Student: A leucine on a loop of the target, Stage V sporulation protein S from Chloroflexota, nestles against the heavy chain of this antibody Fv. Here are the sequences.

Target, possibly a single domain: MDVIRVASQSDAHALAGAIAAAIRAHLQAEVQAVGPMAVNQASKAIIIAQDCLARDNLRIYCIPRFQQIEIDKEARTAIGFEVAFVEISDENRPNPNGSTP

Starting antibody: VH: EVQLVESGGGLVQPGGSLRLSCATSGFTFSSYTMSWVRQPPGKALEWLGFIGSKGLEGTTEYSASVKGRFSISRDNSQSILYLQMNTLRAEDSATYYCARFKNSYRAFDYWGQGTSVTVSS VL: DIVMTQSPSSLAVSAGEKVTMSCKSSQSIYSSLLIHDYLAWYQQKPGQSPKLLIYWASKRYSGVPDRFTGSGSGTDFTLTINGVQAEDLAVYYCKQHRSGFTFGGGTKLELK

How should I read the trials?

Tutor: All structures and binding effects here are model predictions, not laboratory measurements. H: and L: mark the heavy and light chains, each numbered sequentially. Unprefixed residues, like that leucine, Leu27, are the target's. Each trial is compared with the current lead, initially the starting antibody.

Student: Trial 1 is H:N103F, in CDR-H3. The asparagine touches Phe85 and hydrogen-bonds to its backbone, while its own backbone bonds to Glu87.

Tutor: It underperforms badly in silico, with no reliable pose. A phenyl ring probably finds too little room against this target strand.

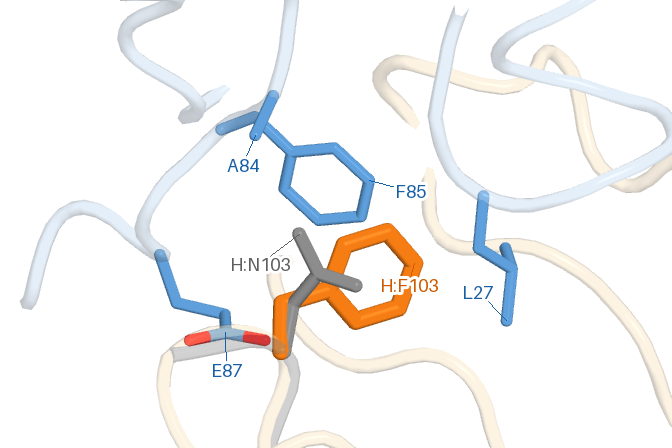
H:N103F laid onto the earlier pose near Phe85 and Glu87, with the old side chain gray, the new one orange and target residues blue. Each close-up shows one of several predicted models, with close polar atoms joined by dashes; the text follows the consensus of the predictions, so the two can differ.

Student: Trial 2 combines H:G55A, H:N103Y and L:L33I. Besides those H:Asn103 contacts, H:Gly55 shares a backbone hydrogen bond with Asp56, and L:Leu33 lies against Glu30, Arg65 and Gly80 through Glu82.

Tutor: The set is predicted to be deleterious, and its placement is uncertain. Tyrosine may crowd the strand, but the replacements cannot be separated.

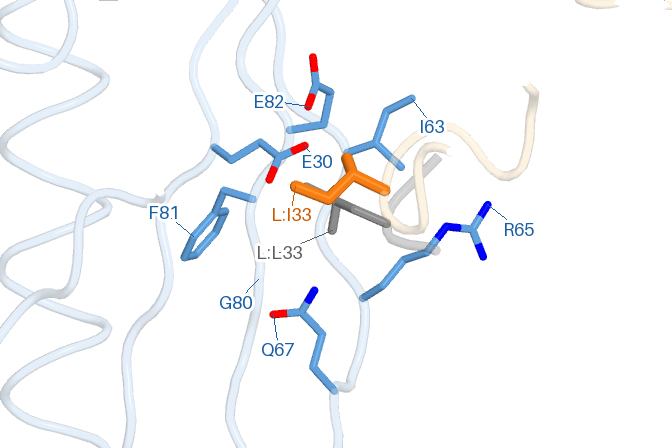
L:L33I laid onto the earlier pose near Glu30, Arg65 and Glu82.

Student: What about H:N103D in trial 3, at the same spot beside Phe85 and Glu87?

Tutor: It is less likely to bind, by the model, and docks unconvincingly. Aspartate keeps the size but loses the amide hydrogen-bond donor, and its charge may repel Glu87.

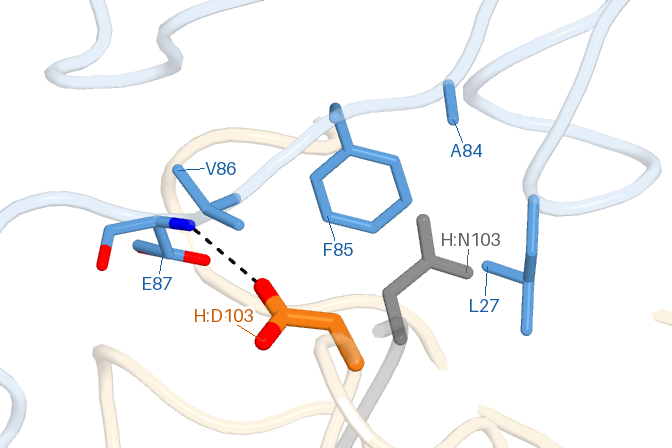
H:N103D with Phe85, Val86 and Glu87.

Student: Trial 4 pairs H:T28N with H:G55F. The CDR-H1 threonine touches Asp90 and hydrogen-bonds to Glu91, and the CDR-H2 glycine bonds to Asp56.

Tutor: Together they are predicted to diminish binding. No dependable pose emerges, so contacts cannot show which is responsible.

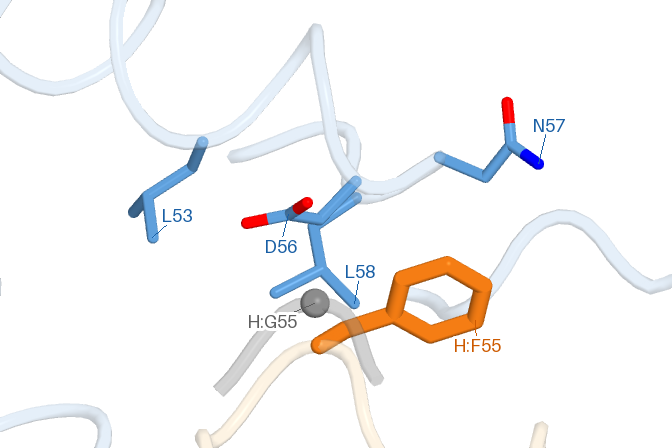
H:G55F with Asp56, Asn57 and Leu58.

Student: Trial 5 is H:L56F. This CDR-H2 leucine sits among Ile23, Arg24, Leu58 and Phe85.

Tutor: Phenylalanine underperforms in silico, leaving the pose in doubt. The patch is largely hydrophobic, but a rigid ring may be the wrong shape for it.

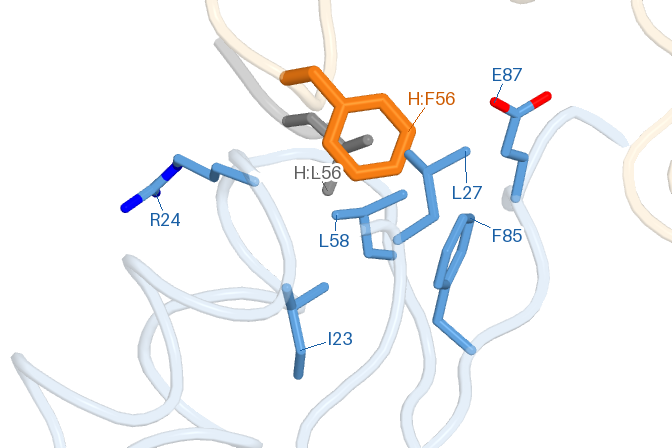
H:L56F with Ile23, Arg24, Leu58 and Phe85.

Student: In trial 6, H:S31Y replaces a CDR-H1 serine that hydrogen-bonds to the Ile88 backbone. What follows?

Tutor: It is predicted to be neutral, so the current lead stays. Tyrosine rests against Asn57, Ile88 and Ser89, and L:His97 reaches Leu27, but the serine's bond and the one between H:Gly55 and Asp56 disappear. Gains and losses plausibly cancel.

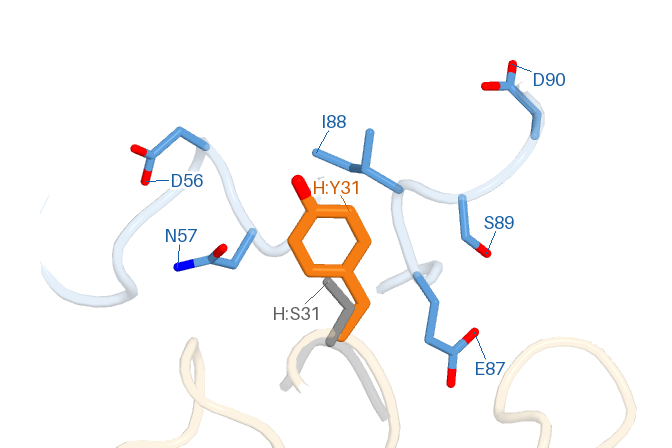
H:S31Y with Asn57, Ile88 and Ser89.

Student: Trial 7 tries H:L56D, where leucine meets Ile23, Arg24, Leu58 and Phe85.

Tutor: Binding is predicted to diminish sharply, and the model cannot settle the complex. Even with Arg24 nearby, burying a carboxylate among hydrophobic side chains is probably costly.

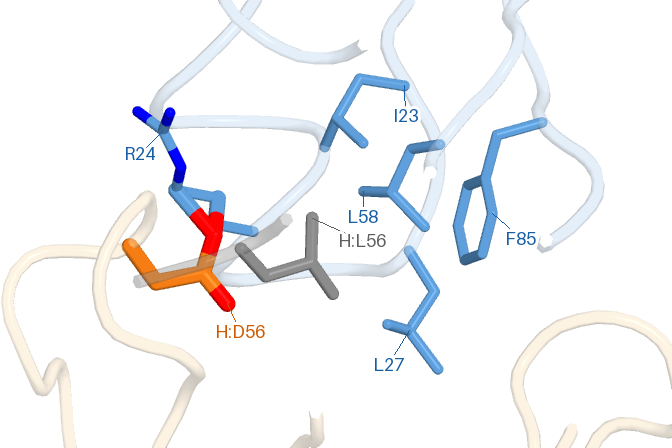
H:L56D with Ile23, Arg24, Leu58 and Phe85.

Student: And H:L56S, against that same patch, in trial 8?

Tutor: Serine is predicted to be deleterious, though less so than aspartate, and gives no trustworthy pose. It likely leaves the patch unfilled. All these variants suggest that both leucine's shape and its hydrophobicity matter.

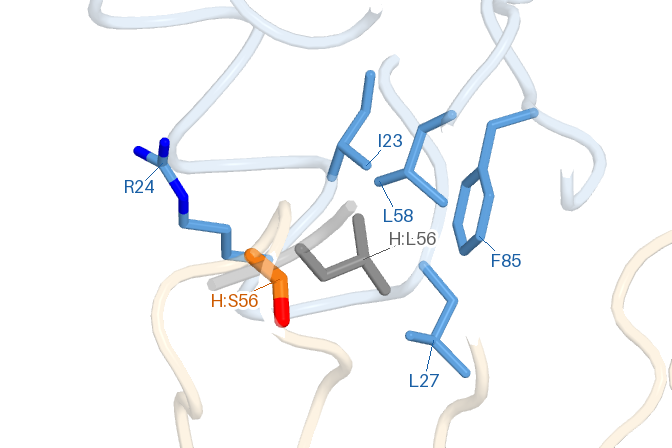
H:L56S with Ile23, Leu58 and Phe85.

Student: Trial 9 joins H:S31D, H:G55E and L:L33I. The original residues bond to Ile88, Asp56 and Arg65 respectively.

Tutor: This variant is far less likely to bind, by the model, and lacks a clear pose. New negative charges near Glu87 and Asp56 could be repelled, though no replacement is isolated.

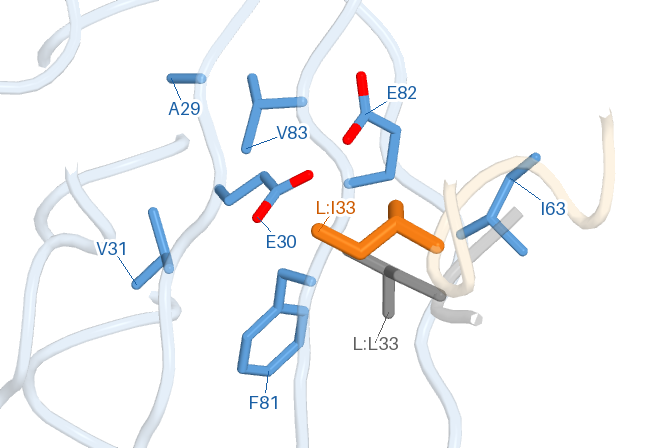
L:L33I laid onto the earlier pose near Glu30, Ile63 and Glu82.

Student: Trial 10 has H:T28D and H:R106L. The threonine meets Asp90 and Glu91, while the CDR-H3 arginine hydrogen-bonds to Gln28 and forms a salt bridge with Glu82.

Tutor: The pair underperforms in silico, with uncertain docking. Placing an acid beside acids could hurt, as could removing the salt bridge.

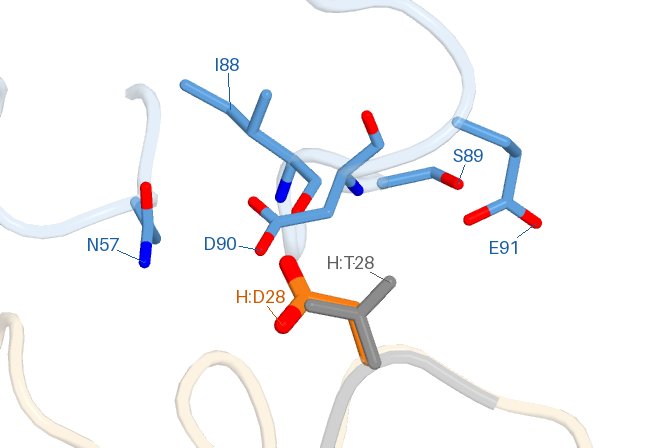
H:T28D laid onto the earlier pose near Asp90 and Glu91.

Student: Trial 11 is H:T33F, at a CDR-H1 threonine touching Leu27.

Tutor: The replacement is predicted to diminish binding, and no firm pose appears. H:Phe50 and H:Phe101 already flank Leu27, so another ring may overcrowd it.

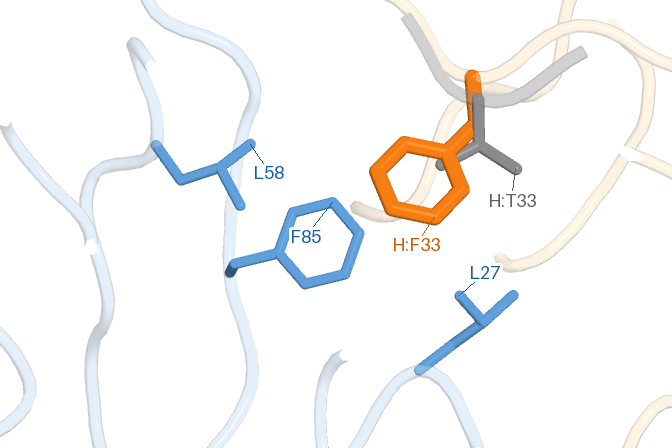
H:T33F with Leu27, Leu58 and Phe85.

Student: Trial 12 is H:N103G, at the asparagine bonded to Phe85 and Glu87. How does it fare?

Tutor: It outperforms in silico and becomes the current lead. Glycine keeps the backbone bond to Glu87 but gives up the Phe85 contacts, and L:Leu33 leaves Phe81. Lost contacts do not explain a gain. Given the results with phenylalanine and aspartate, I infer a tight spot where having no side chain lets the loop settle against the strand.

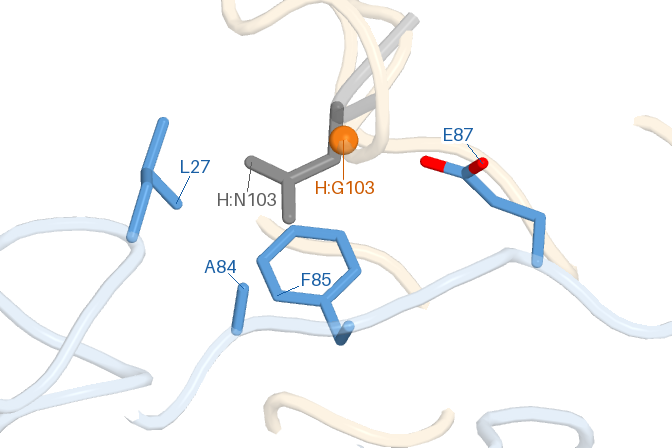
H:N103G with Ala84, Phe85 and Glu87.

Student: With that glycine kept, trial 13 makes H:F101V. This CDR-H3 ring now touches both Leu27 and Phe85.

Tutor: Valine is less likely to bind, by the model, and the pose becomes unreliable. It is probably too short to span both hydrophobic partners.

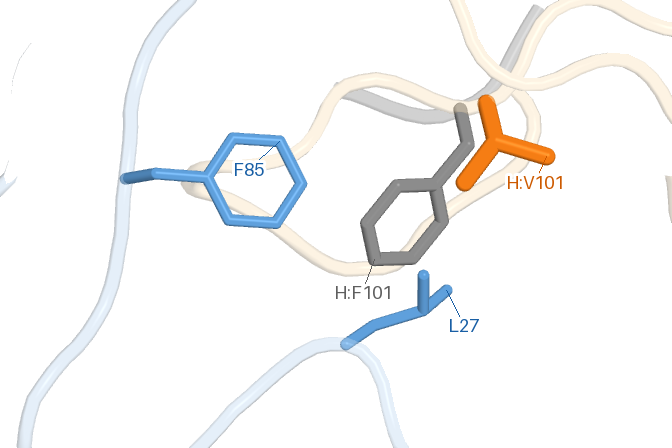
H:F101V with Leu27 and Phe85.

Student: Trial 14, H:E57R, changes a CDR-H2 glutamate that forms a salt bridge with Arg24.

Tutor: The reversal is predicted to be deleterious. Arginine still lies against Arg24, but now positive faces positive. That repulsion apparently outweighs a new hydrogen bond from H:Thr59 to the Arg24 backbone and a contact between L:Leu34 and Tyr61.

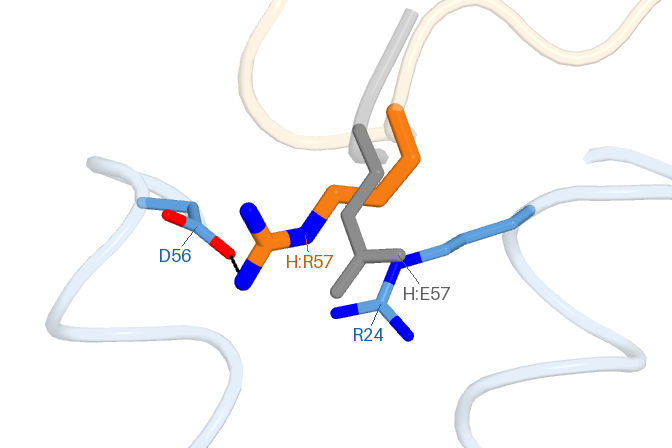
H:E57R with Arg24 and Asp56.

Student: Trial 15 is H:F50P, where a CDR-H2 ring leans on Leu27.

Tutor: Proline underperforms severely in silico, without a credible pose. It removes the aromatic surface and may also distort the antibody's own strand.

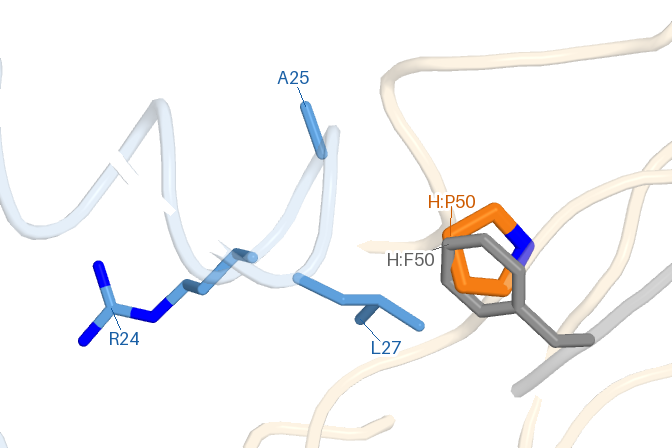
H:F50P with Arg24, Ala25 and Leu27.

Student: Trial 16 makes L:S31N and L:D37R in CDR-L1. The serine hydrogen-bonds to Glu30, and the aspartate has no lasting target contact.

Tutor: The pair is predicted to boost binding, and both enter the current lead. The pose shifts. L:Asn31 holds no persistent contact, while L:Arg37 touches Ile63 and forms a salt bridge with Glu82, despite the like charge of nearby Arg65. That bridge may help, but neither replacement is tried alone.

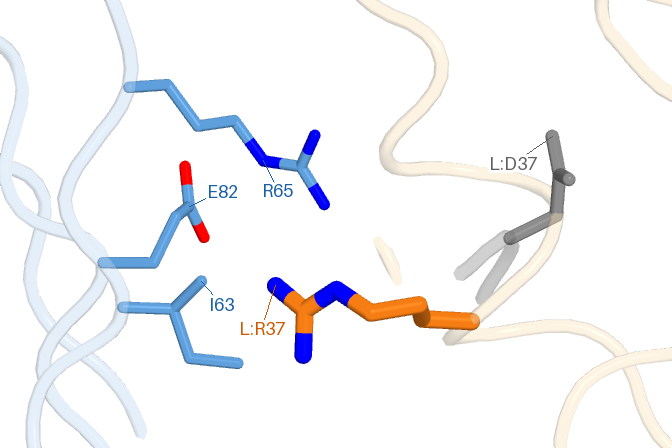
L:D37R, with the old binder laid onto the new pose, near Ile63, Arg65 and Glu82.

Student: Trial 17 combines H:F101V, H:R106Y and L:S62V. The phenylalanine touches Leu27 and Phe85, the arginine hydrogen-bonds to Gln28 and the Leu27 backbone, and the CDR-L2 serine meets Asn97.

Tutor: They are predicted to be strongly deleterious, with no convincing placement. H:F101V underperforms alone and likely contributes, but the others' shares are unknown.

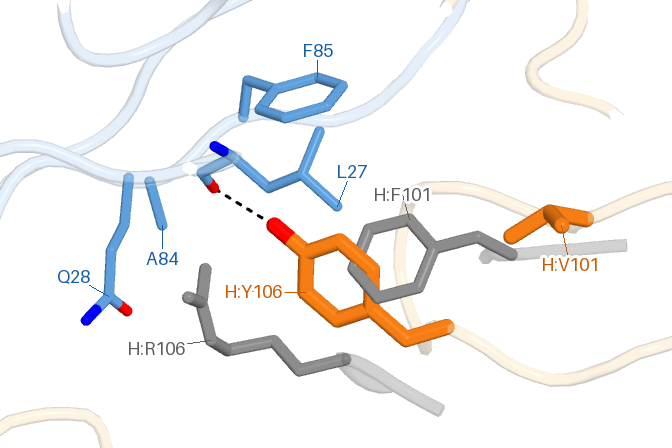
H:R106Y and H:F101V with Leu27, Gln28 and Phe85.

Student: Trial 18 brings H:S31L, H:K102R and H:R106F. The serine now hydrogen-bonds to Asn57, the lysine only grazes Glu87, and the arginine bonds to Leu27 and Gln28.

Tutor: This design is more likely to bind, by the model, and becomes the current lead. In a shifted pose, H:Leu31 contacts Asn57, Glu87 and Ser89. H:Arg102 forms a salt bridge with Glu87 and a hydrogen bond with Asn92, and H:Phe106 covers Leu27 and Gln28. H:Tyr32 gains a bond to Glu91, while L:His97 leaves Leu27 and L:Arg98 loses its backbone bond to Gln28. Closer packing and charge pairing plausibly help, but the credit is shared.

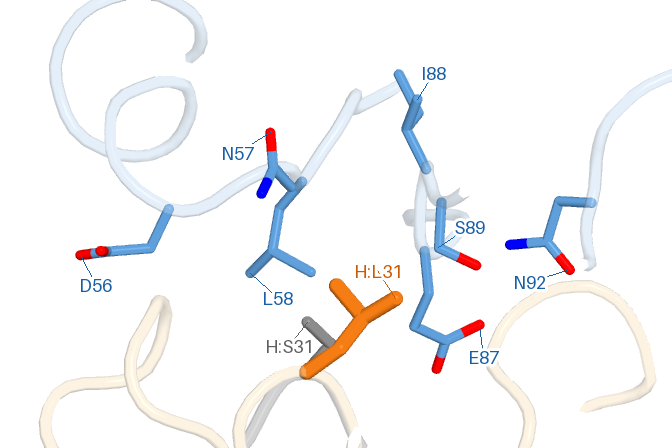
H:S31L with Asn57, Glu87 and Ser89.

Student: Which design is best overall?

Tutor: That one, carrying H:S31L, H:K102R, H:N103G, H:R106F, L:S31N and L:D37R. It far outperforms the starting antibody in silico, although its interface is predicted with only moderate confidence.

Its sequence: VH: EVQLVESGGGLVQPGGSLRLSCATSGFTFSLYTMSWVRQPPGKALEWLGFIGSKGLEGTTEYSASVKGRFSISRDNSQSILYLQMNTLRAEDSATYYCARFRGSYFAFDYWGQGTSVTVSS VL: DIVMTQSPSSLAVSAGEKVTMSCKSSQSIYNSLLIHRYLAWYQQKPGQSPKLLIYWASKRYSGVPDRFTGSGSGTDFTLTINGVQAEDLAVYYCKQHRSGFTFGGGTKLELK

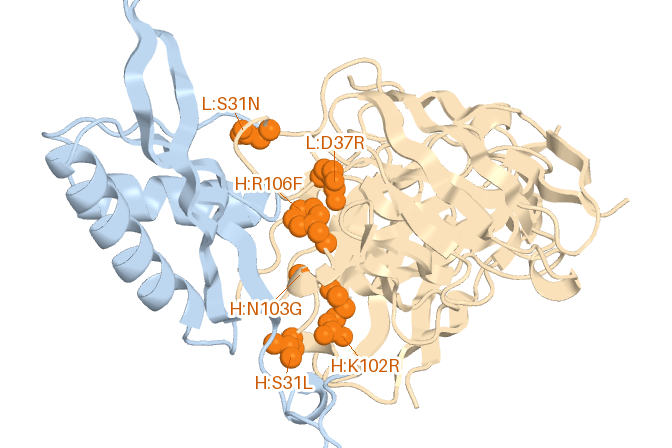
The final complex, with the target pale blue, the binder pale orange and side chains that differ from the start as orange spheres.

Student: So what does this target want from a binder?

Tutor: The predictions favor a close-fitting hydrophobic center. Leu27 is surrounded by H:Phe50, H:Phe101 and the small H:Thr33, joined by H:Phe106 and L:Phe101. H:Leu56 suits the patch around Leu58 and Phe85, and H:Gly103 offers just its backbone to Glu87.

Around that center, they favor opposite charges: H:Glu57 for Arg24, H:Arg102 for Glu87 and L:Arg98 for Glu30. Of these, only H:Glu57 is tested alone. The replacements at H:102, H:106, L:31 and L:37 are supported only in combination, and L:Arg37 no longer appears in the final interface. H:31 seems to tolerate larger, uncharged side chains.

The predictions disfavor rings at H:33, H:56 and H:103, small or acidic residues at H:56, aspartate at H:103, valine at H:101, proline at H:50 and a positive charge facing Arg24.